The target was a DNA-binding protein from Gammaproteobacteria, or possibly one domain of it, and its site was a patch of helices and loops.

Target sequence: MNRTLLTASELANRIHFSSTYINHALKDTIFLQGQHYIRPFGGRKIFYIWEEIEKEMFKTTVRPMMAIPMAKGGICRG

Starting antibody Fv: VH: QVQLVQSGAEVKKPGSSVKVSCKASGGSFSNSPFHWVRQAPGQGLEWIGRIFPLFGKLNYNQKFKGRATITADKSTSTAYMELSSLRSEDTAVYYCARQEPSPELEGIYWGQGTLVTVSS VL: QIQLTQSPSSLSASVGDRVTITCSASSSVNYMYWYQQKPGKAPKAWIYYASTLQSGVPSRFSGSGSGTDYTLTISSLQPEDFATYYCQQNSGGEDTFGGGTKVEIK

Structure prediction before any mutation:
Amino acid sequence: MNRTLLTASELANRIHFSSTYINHALKDTIFLQGQHYIRPFGGRKIFYIWEEIEKEMFKTTVRPMMAIPMAKGGICRG
Amino acid sequence: QVQLVQSGAEVKKPGSSVKVSCKASGGSFSNSPFHWVRQAPGQGLEWIGRIFPLFGKLNYNQKFKGRATITADKSTSTAYMELSSLRSEDTAVYYCARQEPSPELEGIYWGQGTLVTVSS
Amino acid sequence: QIQLTQSPSSLSASVGDRVTITCSASSSVNYMYWYQQKPGKAPKAWIYYASTLQSGVPSRFSGSGSGTDYTLTISSLQPEDFATYYCQQNSGGEDTFGGGTKVEIK
């Protein structure tokens, strides 16, 4: 239940991604408002929630479910 | 030194499929999103889609949804794009592009392109 | 998806000229990217995050803008700068490119 709030710079230091990559490639594509980051008091400042970022990076590293070629009427197992 | 090397040119008949590969070296394959972009002769750039291997996320240009399939294979550090039901308007150079997120290597890096020609 | 309109579609200019290329988005985007492409070559990343130059890009290039309106400027055009320049955005889940601006040397 503890929440560690990080700026983009602080998160960047932890995961070794640039803060601009975090804010422009990951925010709102992978990291979602309310779940992975918040804007306190509805302001412009963004804080990332470390525990949720960590879950996304480590507990969701299963390979993406990709389109698998299938025979018509077949069942994809994979 | 981030490098992307794509598979060779292909000539295809209408109605068939093509699968273009993009082998990556340098940086971390899993950490980098990969984009596919095409360019028809004399035309501009057209985004096909993107895969985030680390997060298992795919995004497609709606124009290609249902025909384009983007995949990644970590064991070979290779991204793939397959386009089905080919027609003459799909004749283009197909590029992969990789965004490297680490501060030391940050940037966007492009493969050399793969010409796909669709003709009868 | 967000449409990008580049202006002009082409231009001719002399070495030493100041060149400005614009990119207008159909709705607000967070950041704009710029790519340079020479004939027969893959595109190169040129400017990312609206104003940050890719490593190796000459300082005569600059980018600016916010919201819907973005520019790429070449302060003193050089012979090696003739190319087609594309803008690109990644807001809204689908990336889109502008139609390109071809810069030709007179």

Binder residues are marked HC (heavy chain) or LC (light chain) and numbered sequentially along each chain. Initially, CDR-H3 lay along target His16, Phe17, Ser18 and Tyr21, CDR-H2 covered target Leu26, Ile30, Phe31 and Met57, and the LC sat beside target His24. All structures and binding outcomes here were predicted, and none was measured. Each candidate was compared with the baseline, the best design up to that point.

HC Pro53Leu, in CDR-H2, ranked better and became the baseline. Proline had made no steady target contact, and leucine only grazed target Val62. In the shifted pose, however, HC Ile51 packed against target Val62, HC Leu54 reached target Met57, and HC Lys57 formed a salt bridge with target Glu56, while HC Pro33 eased off target Tyr21. Removing proline's backbone constraint may have let the loop settle.

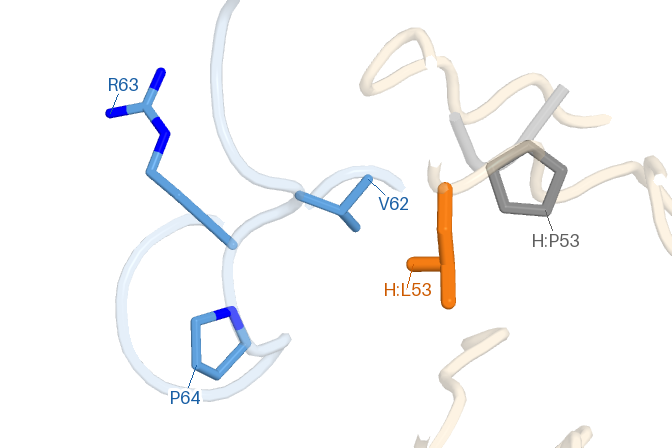
HC Pro53Leu beside target Val62, Arg63 and Pro64, with the old side chain gray, the new one orange and target residues blue. Only one of the repeated predictions is pictured each time, with dashes for its possible hydrogen bonds; a bond that most other predictions lack is treated as absent in the text.

With HC Glu106His, in CDR-H3, computed binding went down sharply. Glutamate had hydrogen-bonded to target Ser18, whereas the histidine candidate could not be placed reliably. A carboxylate probably suited that hydroxyl better than a bulkier, mostly neutral ring.

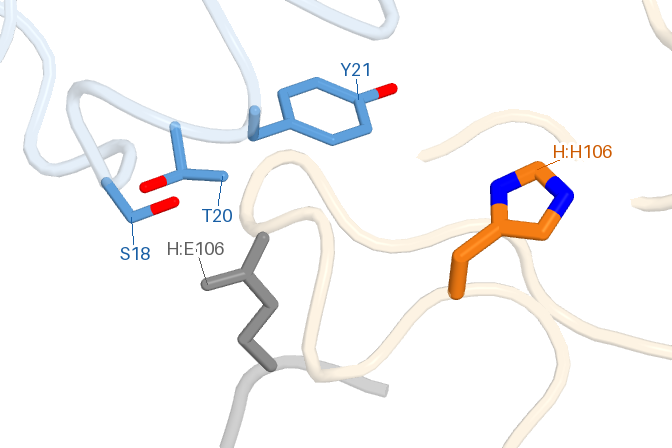
HC Glu106His overlaid on the earlier pose, with target Ser18, Thr20 and Tyr21.

HC Leu54Trp scored far below the baseline. This CDR-H2 leucine had rested against target Phe17 and Met57, and tryptophan yielded no dependable pose. The indole may have been too large for the space between them.

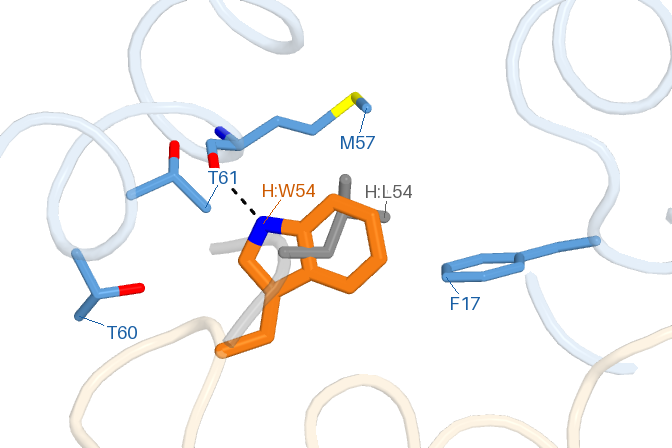
HC Leu54Trp near target Phe17 and Met57.

In the same loop, HC Phe52Tyr was predicted to boost binding and was carried forward. The ring kept target Ile30 but left target Leu26. As the pose moved, HC Lys57 lost both its salt bridge and its proximity to the like-charged target Lys59. Reduced repulsion may have helped, but these contacts did not clearly explain the gain.

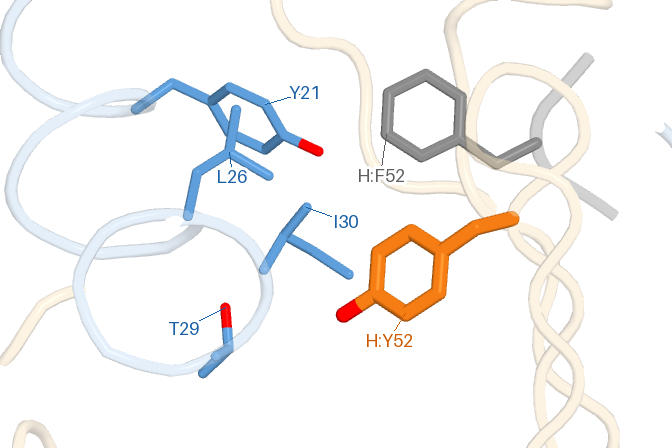
HC Phe52Tyr with target Tyr21, Leu26, Thr29 and Ile30.

HC Phe55Gly brought a large predicted loss. Phenylalanine had nestled among target Leu26, Ile30, Phe31, Glu56 and Met57, and no convincing complex emerged with glycine. Removing the ring presumably emptied this largely hydrophobic pocket and loosened CDR-H2.

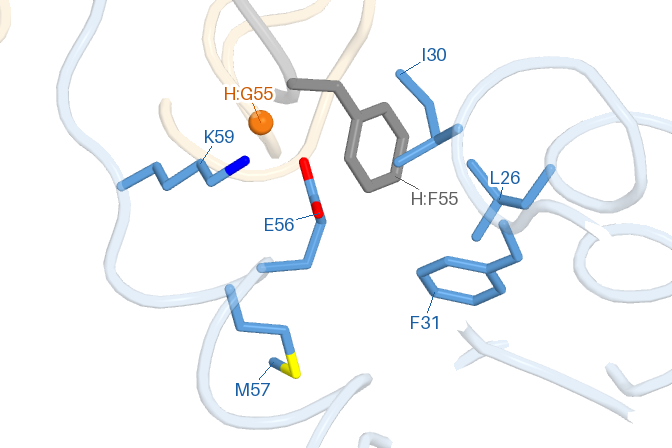
HC Phe55Gly among target Leu26, Ile30, Phe31, Glu56 and Met57.

The CDR-H1 substitution HC Asn31Lys ranked about level with the baseline and was not kept. Both side chains lay against target Phe17 despite a shift in pose, suggesting that this contact did not require the amide.

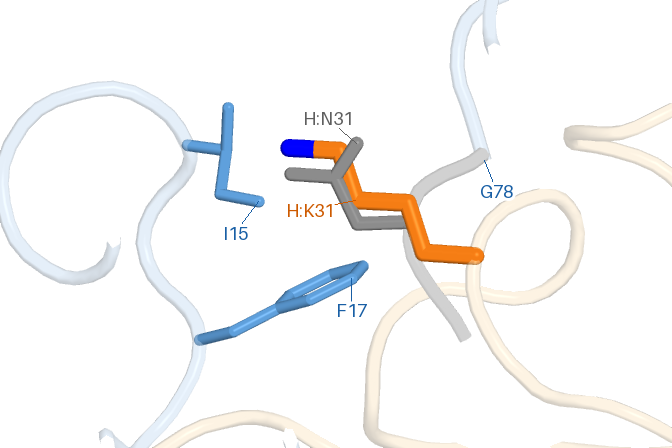
HC Asn31Lys beside target Ile15 and Phe17.

HC Pro103Tyr, in CDR-H3, ranked far worse. Proline had fitted against target His16, Phe17 and Ser18. Tyrosine kept target Ser18, reached target Ala12 and hydrogen-bonded to the backbone of target Ser19. But the altered pose separated HC Leu54 from target Met57 and broke the hydrogen bond between HC Glu104 and target His16. The new contacts apparently could not repay those losses.

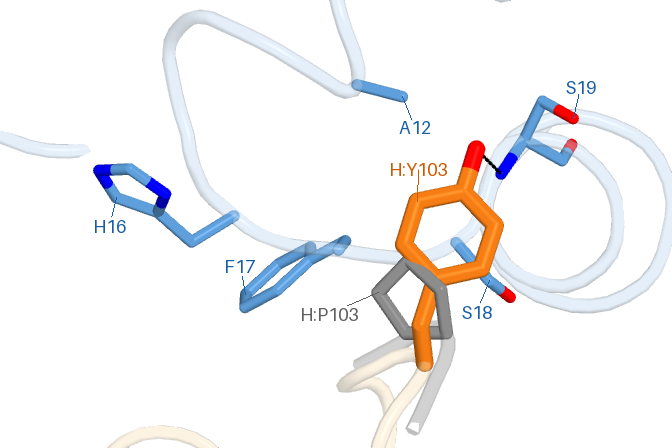
HC Pro103Tyr with target Ala12, His16, Phe17, Ser18 and Ser19.

HC Pro33Tyr was predicted to diminish binding greatly. The CDR-H1 proline had only brushed target Tyr21, yet tyrosine left the binder's placement uncertain. So faint a contact could not explain the loss, which may have reflected crowding or a changed loop shape.

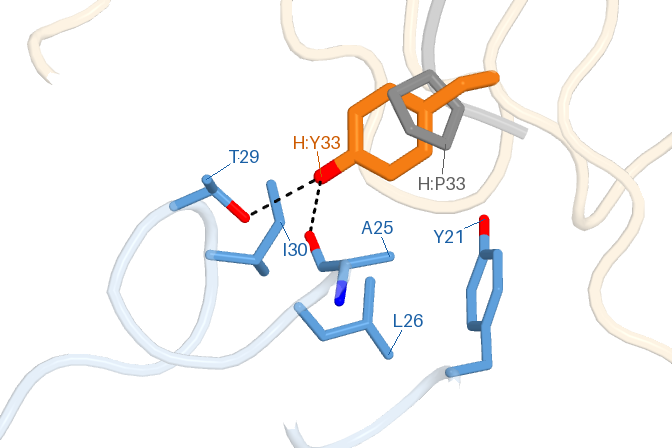
HC Pro33Tyr near target Tyr21, Ala25 and Leu26.

Pairing LC Tyr31Thr in CDR-L1 with LC Asn90Asp in CDR-L3 left computed binding essentially unchanged, and neither was retained. Threonine preserved tyrosine's packing against target His24 without its hydrogen bond. Asparagine had skimmed target Thr29, and aspartate also skimmed target His24 and Ala25. A pose shift restored the salt bridge from HC Lys57 to target Glu56, perhaps offsetting the lost bond.

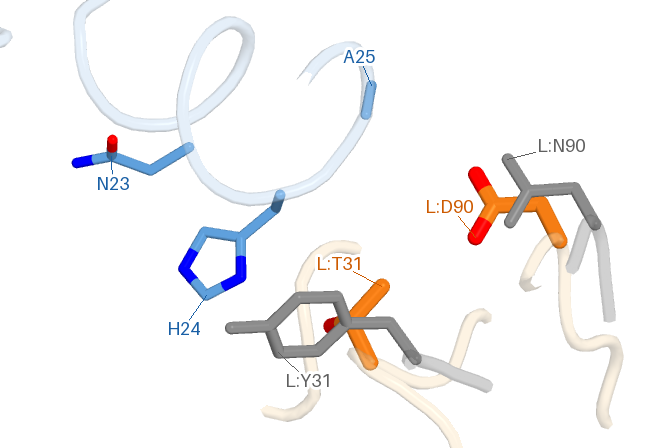
LC Tyr31Thr and LC Asn90Asp with target Asn23, His24 and Ala25.

For HC Tyr52Ile, the result was a steep predicted loss. Tyrosine had leaned on target Ile30, while isoleucine gave no trustworthy pose. Since phenylalanine had also been accommodated, this CDR-H2 position seemed to need a flat aromatic ring more than hydrophobicity alone.

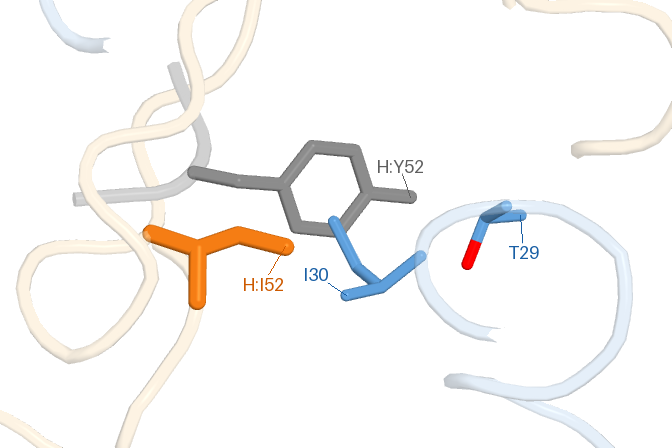
HC Tyr52Ile beside target Thr29 and Ile30.

A candidate combining HC Asn31Trp and LC Tyr49Asn scored far below the baseline. The asparagine had touched target Phe17, and the CDR-L2 tyrosine had covered target Thr20 and His24. No reliable arrangement replaced those contacts. Added HC bulk, lost LC aromatic surface or both could have been responsible.

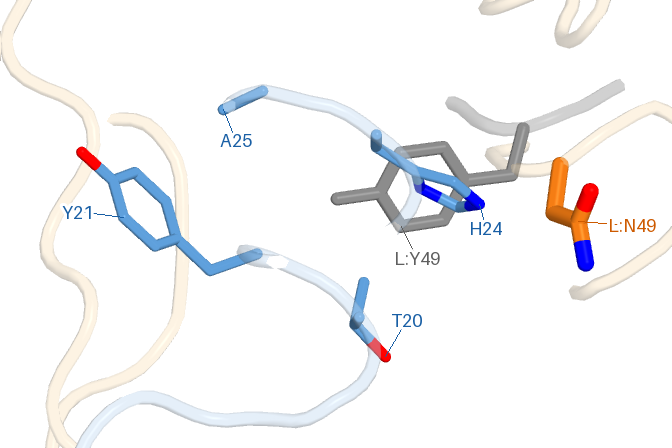
LC Tyr49Asn with target Thr20, Tyr21, His24 and Ala25.

With HC Gln99Met and LC Tyr31Ile together, computed binding went up, and both entered the baseline. Methionine kept the CDR-H3 contact with target Tyr21, and isoleucine stayed against target His24 without tyrosine's hydrogen bond. The pose adjusted, HC Lys57 regained its salt bridge to target Glu56, and HC Glu106 hydrogen-bonded to the backbone of target Tyr21. Nonpolar methionine may have suited the aromatic ring better, but neither substitution was tested alone.

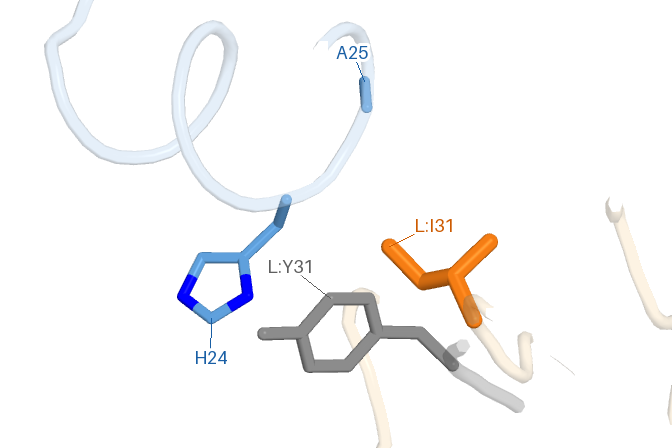
LC Tyr31Ile near target His24 and Ala25, with the old binder overlaid on the new pose.

HC Phe55Tyr ranked far worse. Phenylalanine's seat among target Leu26, Ile30, Phe31, Glu56 and Met57 gave way to an uncertain pose. The only addition was a hydroxyl, which probably either did not fit or was costly to bury.

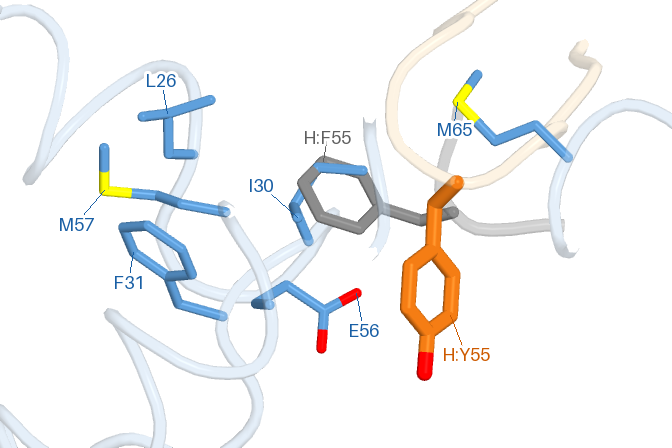
HC Phe55Tyr among target Leu26, Ile30, Phe31, Glu56 and Met57.

At the same position, HC Phe55His sent computed binding far down. No credible pose replaced phenylalanine's pocket contacts. Histidine is smaller and more polar, and taken with glycine and tyrosine, it suggested that the pocket required both phenylalanine's size and its nonpolar character.

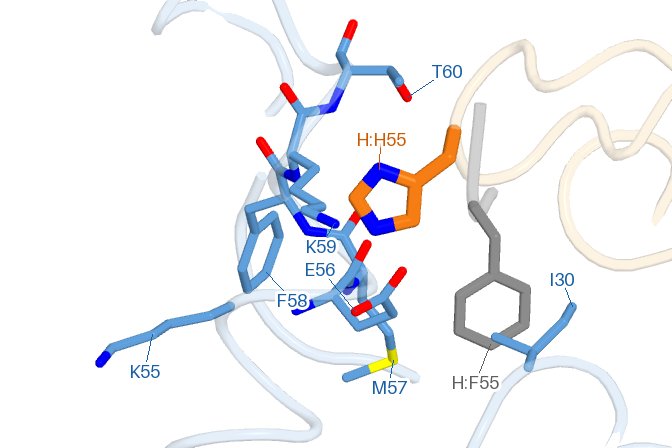
HC Phe55His overlaid on the earlier pose, with target Ile30, Glu56 and Met57.

HC Pro33Gly produced a large predicted loss. Like proline, glycine scarcely met target Tyr21, but the binder shifted. HC Tyr52 lost a hydrogen bond that it made to target Tyr21 in the baseline, and HC Glu104 stopped packing against target His16. With both tyrosine and glycine faring poorly, proline's likely role was to hold CDR-H1 in shape.

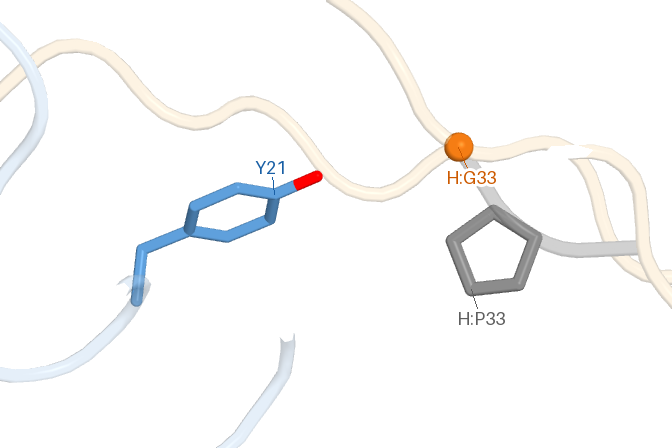
HC Pro33Gly beside target Tyr21.

The best design carried HC Phe52Tyr, HC Pro53Leu, HC Gln99Met and LC Tyr31Ile. It ranked far better than the start, with moderate confidence in its predicted interface.

Final sequence: VH: QVQLVQSGAEVKKPGSSVKVSCKASGGSFSNSPFHWVRQAPGQGLEWIGRIYLLFGKLNYNQKFKGRATITADKSTSTAYMELSSLRSEDTAVYYCARMEPSPELEGIYWGQGTLVTVSS VL: QIQLTQSPSSLSASVGDRVTITCSASSSVNIMYWYQQKPGKAPKAWIYYASTLQSGVPSRFSGSGSGTDYTLTISSLQPEDFATYYCQQNSGGEDTFGGGTKVEIK

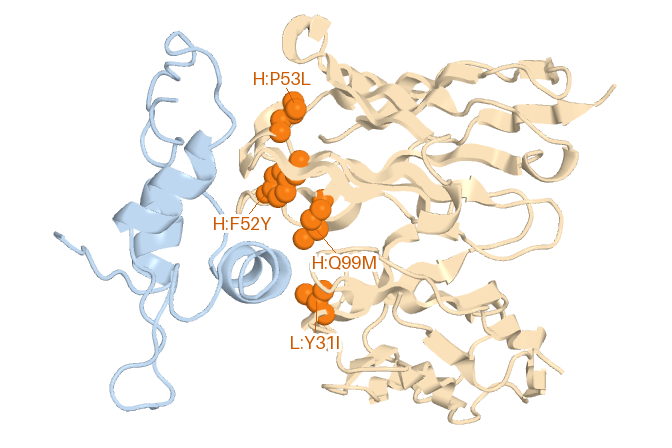
The whole final complex, with the target pale blue, the binder pale orange and side chains differing from the start as orange spheres.

Overall, the predictions favored a closely fitted CDR-H2: phenylalanine at HC 55 in the hydrophobic pocket, an aromatic ring, preferably tyrosine, at HC 52 against target Ile30, leucine over proline at HC 53, and leucine at HC 54 against target Phe17 and Met57. In CDR-H3, they favored compact HC Pro103 along target His16 to Ser18 and the HC Glu106 carboxylate at target Ser18. Nonpolar HC Met99 and LC Ile31 were preferred as a pair, facing target Tyr21 and His24 respectively. The changes to avoid were extra bulk at HC 54 or 103, smaller or more polar residues at HC 55, loss of the ring at HC 52, histidine at HC 106, and replacement of HC Pro33, however little it touched the target.